# Side-chain recognition in a minibinder interface

The target was the reverse transcriptase/retrotransposon-derived protein RNase H-like domain-containing protein of *Apostasia shenzhenica*.

Target sequence: MPSPRSLKEIQKLTGRVNSLGRFISKASDRCLPFFRCLRKGEKGQWTDECETAFTELKKYLTTAPMLVAPKTGEILSVYLGTSDAAVSTVLVNDDKGIHRPIFYISHILLDTETRYPTLEKVALALLVAARKLRSYFQSHTIQVITDQPLLKVLHTPEVSGRLLK

Starting minibinder: SPPKMSKEDVKEFIKMMLEQHDAMMKVYKEFEKEGGDLEEMLDKFEEVQMNYKEKFKDRFPDRVSEEQLEYVQNIQMNNMFERVLKRYQ

Backbone model:
Amino acid sequence: MPSPRSLKEIQKLTGRVNSLGRFISKASDRCLPFFRCLRKGEKGQWTDECETAFTELKKYLTTAPMLVAPKTGEILSVYLGTSDAAVSTVLVNDDKGIHRPIFYISHILLDTETRYPTLEKVALALLVAARKLRSYFQSHTIQVITDQPLLKVLHTPEVSGRLLK
Amino acid sequence: SPPKMSKEDVKEFIKMMLEQHDAMMKVYKEFEKEGGDLEEMLDKFEEVQMNYKEKFKDRFPDRVSEEQLEYVQNIQMNNMFERVLKRYQ
């Protein structure tokens, strides 16, 4: 008689194969050289080849599949969000009450930044957005959507100096 | 389908993005702290992303495209890989 363990083992294996298949599916060929380099890095063997593989993976992961180009003179909005580990920004336009995301920006907080109060994290999110989206900030009116009093932070020299770095 | 978001939808979307990012960060911190297996960490990243993909679809039915969700998740995965890489530099 077949063992009950055989049935559970088959179900467990099928679940693992499906999980790995999804992980590997669309990005797997581009990720494979990088994973091989992580194995080499664990043994202290990080080479120029590994750096190239990471650069290509980063390019793939950060390339938007479709960008919405804002129209000349269009007023744009940036929404700022913060958490314990990250700050994020969404750049949007407003087309008759419909908001269309143009860019997503995410920045992992350094360990020291995780201890910033919320107001300073929001200011950091704005500064990161302004650096990454410099051309949009220079060519469009940008509305900043936040409930935080950012002008107060920008007039505090020690905080402003820290964030400008 | 093209994304159609109200102002409130965008606010909730960014909140959920950050919740997902925090969850991924917890996985990374366990890997970093315990010297864990890289494949196990990657499996857990995928579990977080699959869980949040369902949450995004439940909250924003027909208002967020698969392409937008994949892009957000790829940005966050890149952030995690940059942290992993720093362990080898």

All structures and changes in binding described here were computational predictions, not measurements.

## The binder's first and second helices

Trial 1 introduced L18V and D22S into helix 1, and the binder was predicted to bind about as before. Valine kept most of leucine's packing along the target strands. Serine gave up D22's hydrogen bonds to target S83 and the A85 backbone, but also removed a negative charge beside target D84, so loss and relief may have cancelled. The starting design remained the current lead.

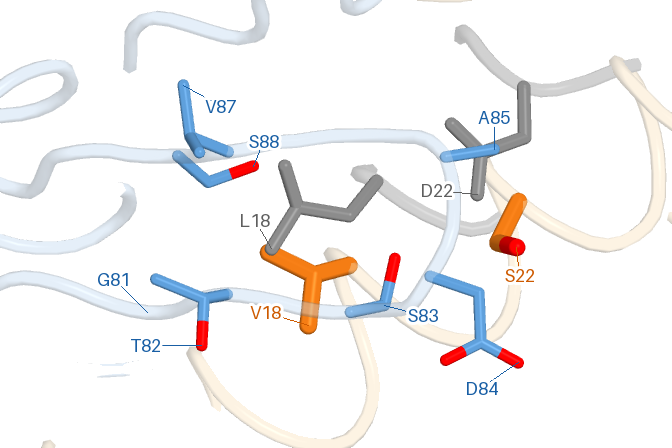
L18V and D22S near target S83, D84, A85 and S88, with old side chains gray, new ones orange and target residues blue. Throughout, dashed lines are the polar contacts of just the one model drawn; the text follows the consensus of the predictions, so the two can differ.

In trial 2, the predicted affinity of the L42F variant came out ahead, making it the current lead. On helix 2, leucine had rested against target F23 and F35, whereas phenylalanine lay against target L20. The larger ring probably filled this hydrophobic region more fully.

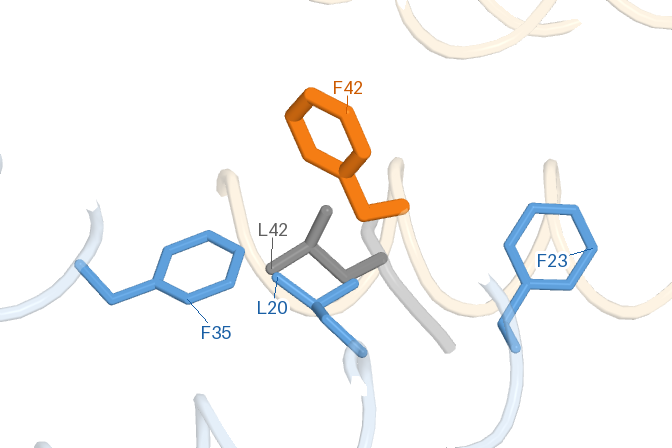
L42F with target L20, F23 and F35.

Trial 3's variant, D43L with K53Y, was kept for its better predicted binding. Neither charged helix 2 residue had held a steady contact in the current lead. Now L43 met target I10, while Y53 lay against target F23 and hydrogen-bonded to R22. Both plausibly turned idle positions into useful surface, though neither was tested alone.

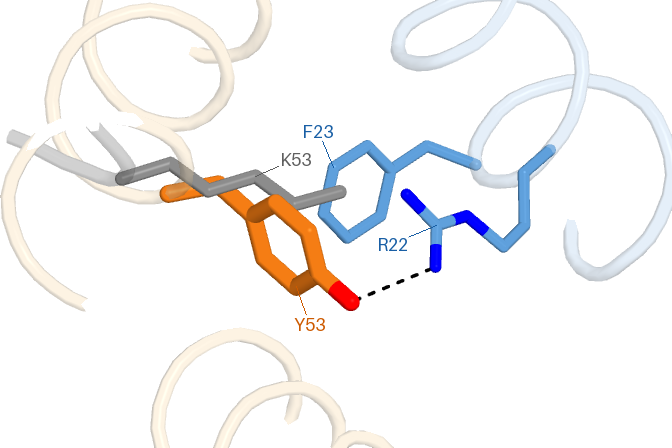
K53Y with target R22 and F23.

## The third helix and the N-terminal loop

Trial 4 brought in E54Q, Y71H and N74E, and the binder was expected to bind far less readily. Q54, on helix 2, lost glutamate's hydrogen bond to target S19. On helix 3, H71 left the target's T62–P65 stretch for L67 and F103, and E74 exchanged packing on target L61 for a hydrogen bond to Y60. This rearrangement may have unseated helix 3, but no mutation could be singled out.

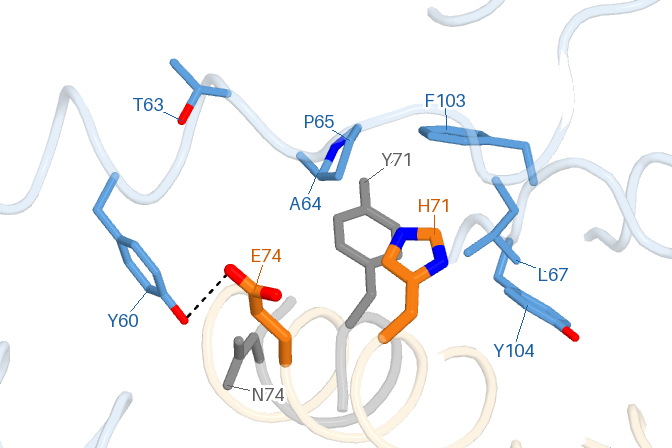
Y71H and N74E with target Y60, P65, L67, F103 and Y104.

In trial 5, the computed affinity of the K4V and E82W variant fell far behind the current lead's. In the N-terminal loop, valine kept contact with target I98 and removed a positive charge near R100. On helix 3, tryptophan found no steady partner, forfeiting E82's salt bridge to target K58 and its packing on F54. That seemed the likelier cause.

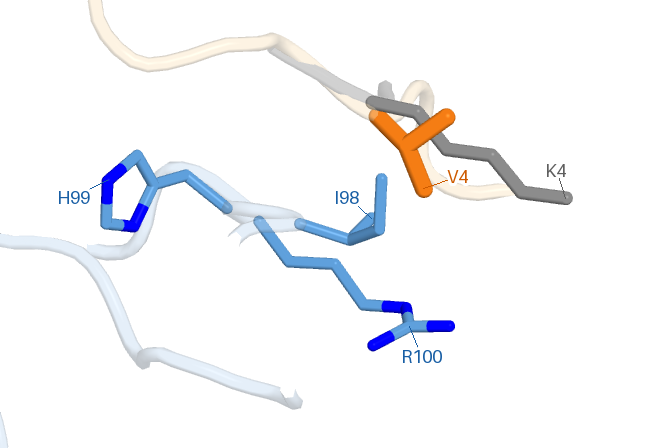
K4V with target I98, H99 and R100.

Trial 6's variant, Y71H alone, was dropped for weaker predicted binding. Tyrosine had spanned target T62 through P65 and Y104, whereas histidine reached only A64 and Y104. The smaller, more polar ring apparently covered this surface less well in this design.

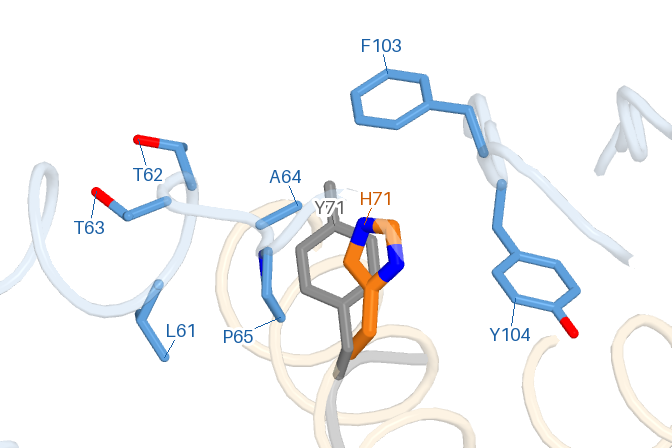
Y71H with target T62, T63, A64, P65 and Y104.

With E54Q and N78Q in trial 7, the binder was modelled as binding much less readily and was set aside. The hydrogen bond to target S19 disappeared again, and Q78 on helix 3 kept target L61 but lost T62. Salt bridges from binder K29 to target D111 and binder E66 to target R22 also went, suggesting a wider disturbance.

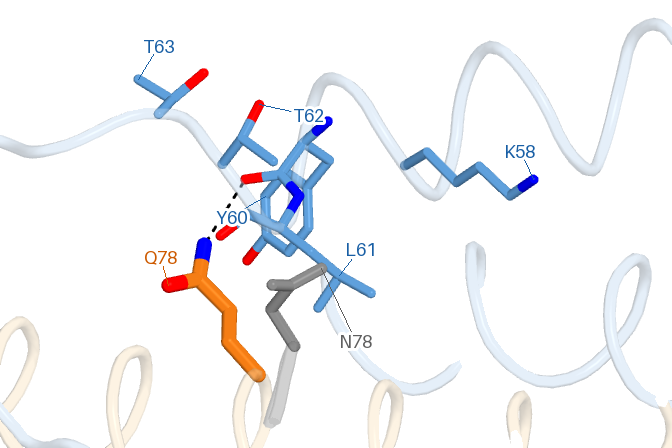
N78Q with target K58, L61 and T62.

## Packing and hydrogen bonds across the helices

In trial 8, the predicted affinity of the M17P variant came out far behind. Proline still touched target Y104, as methionine had, but binder F13 lost its contact there. Proline lacks a backbone amide hydrogen and tends to kink helices, so distortion of helix 1 was a reasonable explanation.

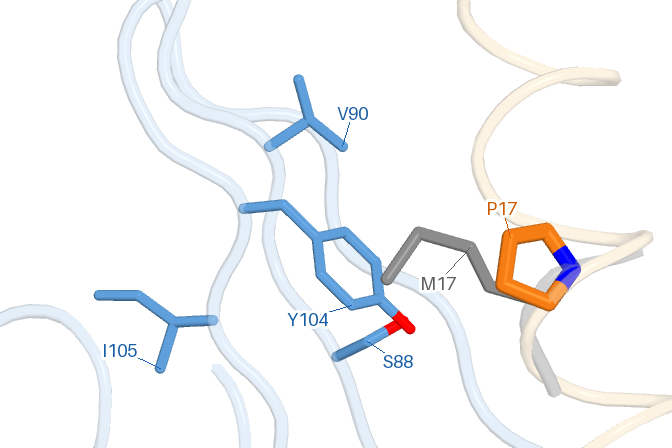
M17P with target S88, V90, Y104 and I105.

Trial 9's variant, combining E54Q, Q73M and N78Q, was discarded, its predicted binding being much weaker. The losses at target S19 and T62 recurred, and methionine on helix 3 did not keep Q73's contact with target F23. Since the other two mutations had fared similarly without it, Q73M's own effect remained unclear.

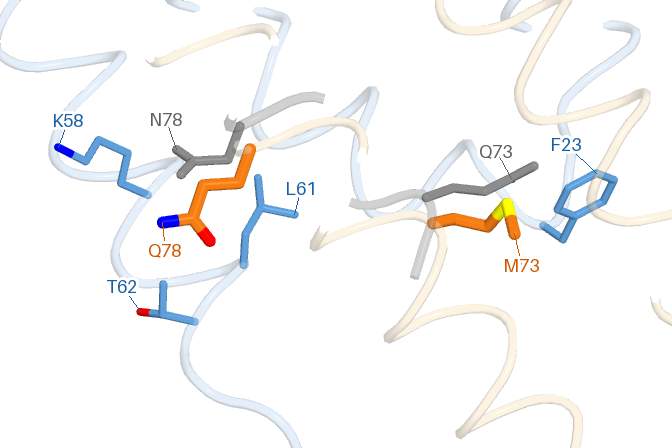
N78Q and Q73M with target F23, K58, L61 and T62.

Trial 10 introduced N78Q alone, and the binder was expected to bind less readily. Glutamine retained target L61 and T62 and added K58, so its own contacts did not explain the decline. Binder Y71 lost target T63 and binder I75 lost target I105, perhaps because the longer side chain nudged helix 3.

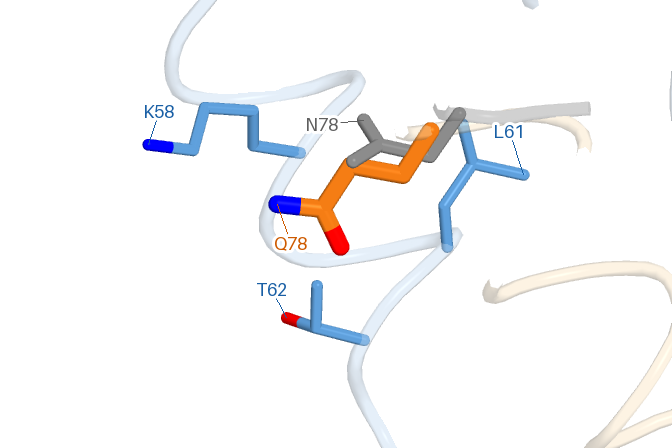
N78Q with target K58, L61 and T62.

In trial 11, the modelled affinity of the F42V variant finished far below the current lead's. Phenylalanine had by then settled against target F35, and valine touched the same residue. Valine, however, offers less surface and favors helices less. With phenylalanine also outperforming leucine, position 42 appeared to reward hydrophobic bulk.

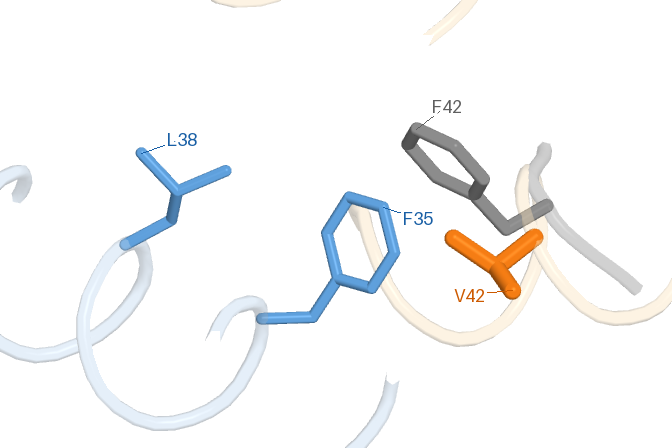
F42V with target F35 and L38.

Trial 12's variant, H21Q with N78Q, brought neither gain nor loss in predicted binding and was not kept. On helix 1, Q21 preserved histidine's packing on target A86 and I108 and added a hydrogen bond to S106. Because N78Q alone had been unfavorable, H21Q seemed to compensate, possibly through that bond.

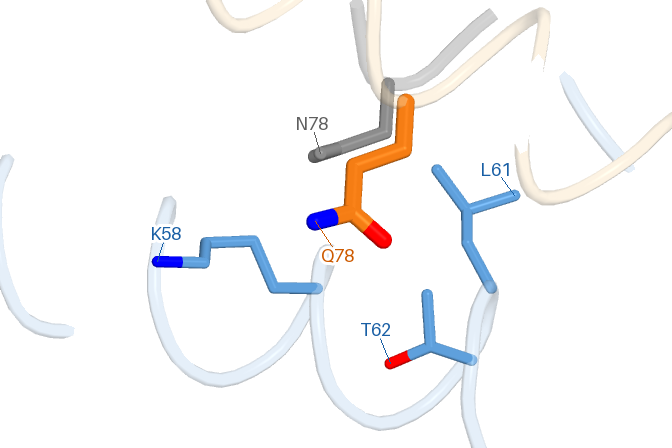
N78Q with target K58, L61 and T62.

Trial 13 combined K4S, H21Q and E54Q; the binder was predicted to bind more readily and became the current lead. Q21 again bonded to target S106, as did binder N79. Serine removed the positive charge near target R100, while Q54 only grazed target S19. The separate contributions were unresolved, but E54Q, previously seen only in poor variants, was evidently tolerable here.

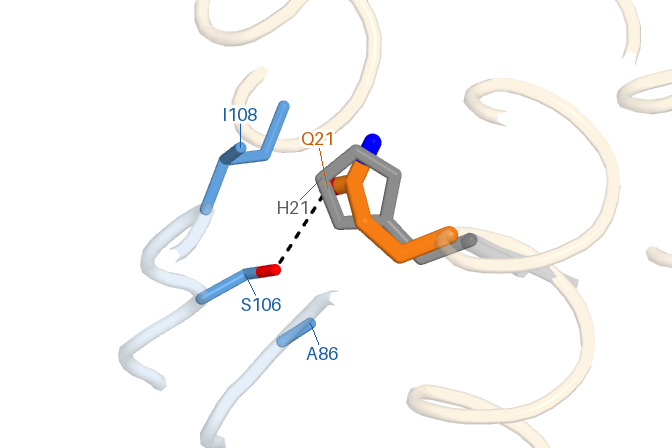
H21Q with target A86, S106 and I108.

## The third helix and its neighbors

In trial 14, the predicted affinity of the Q49A and Y71H variant came out even, leaving the current lead in place. Position 49, on helix 2, had no steady target contact before or after. H71 lost target T63 and Y104 but held T62, A64 and P65, more of that stretch than in trial 6, which may explain why it was tolerated.

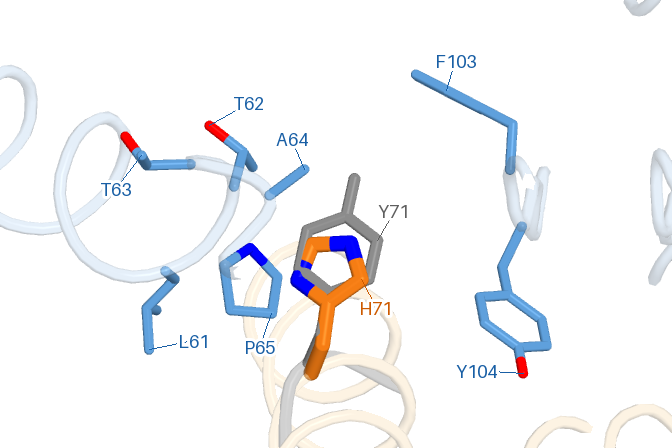
Y71H with target T62, T63, A64, P65 and Y104.

Trial 15's variant, Q68F with Q76N on helix 3, offered no clear change in expected binding and was passed over. F68 traded glutamine's contact with target L67 and hydrogen bond to Y104 for packing along P101–F103. N76 bonded to target Y104, but binder Q21 lost its bond to target S106. The exchanges apparently balanced.

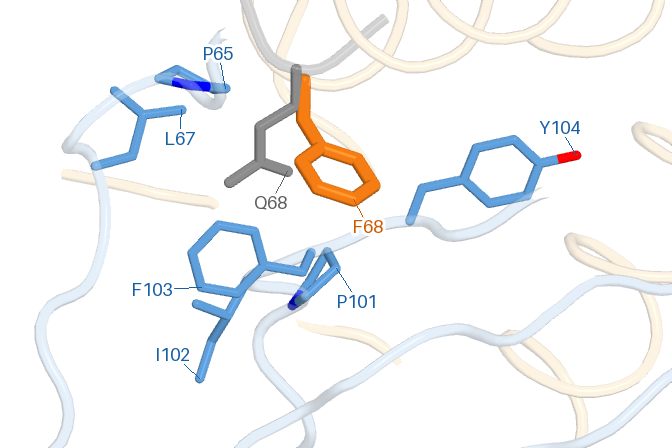
Q68F with target L67, P101, I102, F103 and Y104.

With N74E alone in trial 16, the binder was computed to bind less readily, and the mutation was dropped. Glutamate hydrogen-bonded to target Y60 but left L61, and binder Y71 slipped off target T62 and T63. The new bond apparently did not repay the lost packing.

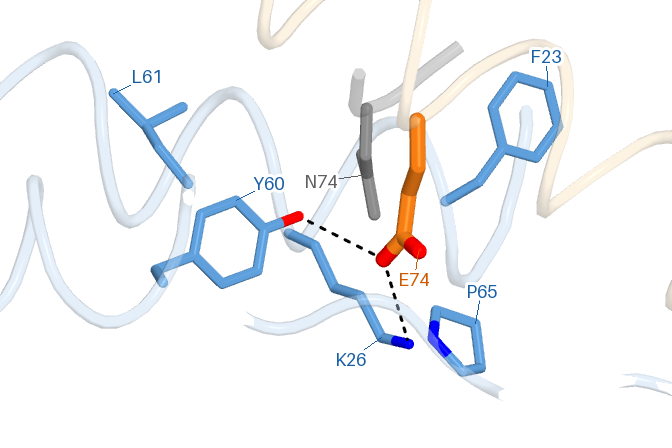
N74E with target Y60 and L61.

In trial 17, the predicted affinity of the M50A, N74E and N78K variant trailed the current lead's. Alanine on helix 2 lost methionine's contacts with target L20 and I24. E74 and K78 both bonded to target Y60, while K78 relinquished K58 and T62. Since N74E was unfavorable alone, the other mutations' effects remained uncertain.

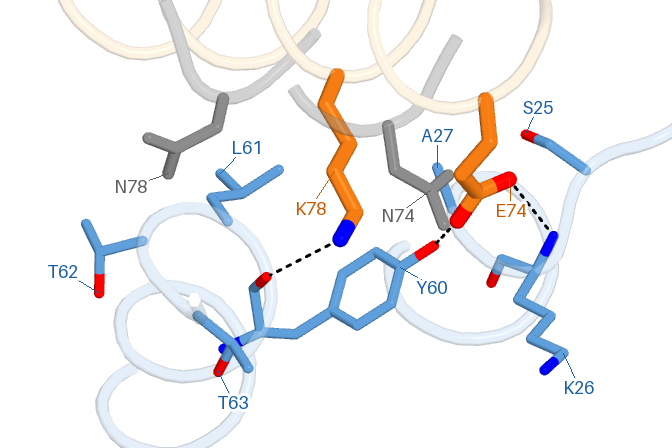
N78K and N74E with target Y60, L61 and T62.

Trial 18's variant, Q68F alone, showed no predicted gain or loss and was not adopted. The ring again lay along target P101–F103 at the expense of the hydrogen bond to Y104. Position 68 thus seemed to accept either polar or aromatic recognition.

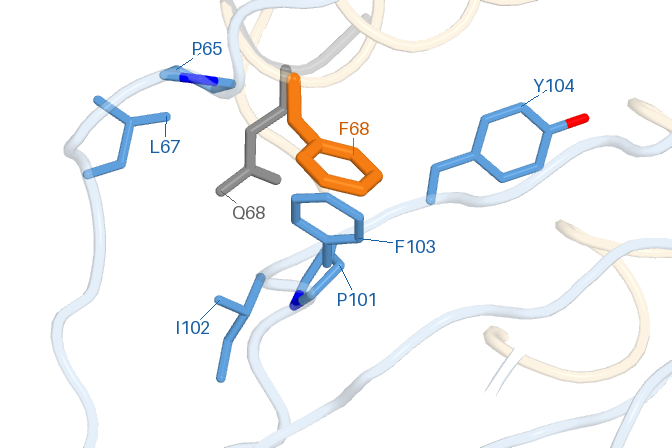
Q68F with target L67, P101, I102, F103 and Y104.

## The interface as a whole

The best design was that of trial 13, carrying K4S, H21Q, L42F, D43L, K53Y and E54Q. Its interface was modelled with confidence, and its predicted binding was far better than the starting design's.

Final sequence: SPPSMSKEDVKEFIKMMLEQQDAMMKVYKEFEKEGGDLEEMFLKFEEVQMNYYQKFKDRFPDRVSEEQLEYVQNIQMNNMFERVLKRYQ

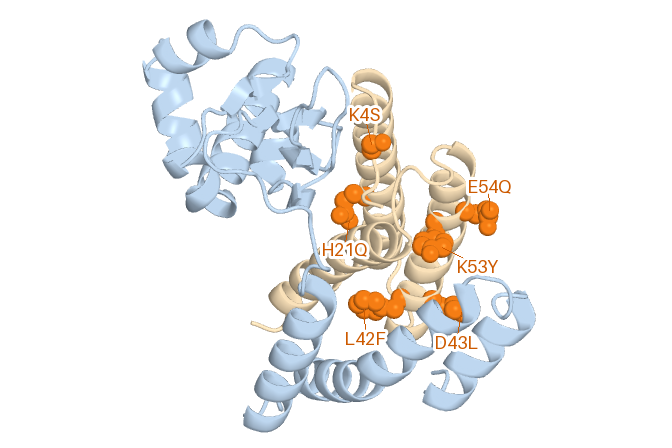
The final complex, with the target pale blue, the binder pale orange and side chains differing from the start as orange spheres.

On helix 2, the predictions favored a large aromatic residue at 42, against target F35, with valine to be avoided. They also favored L43 and Y53 as a pair, which ended against target L7 and I10, and L20, respectively.

On helix 1, binder I14, M17 and L18 supplied hydrophobic packing on the target strands, and proline at 17 was strongly disfavored. Glutamine at 21 appeared useful, offering a neutral hydrogen bond to target S106.

On helix 3, the predictions favored short amides at 74 and 78, beside target L61, and tyrosine at 71, although histidine was tolerated in one setting. Retaining E82 opposite target K58 looked prudent, while binder F81, L85 and Y88 provided further packing that was never varied. Glutamate at 74 was best avoided: a new hydrogen bond did not improve predicted binding when it came at the cost of established packing.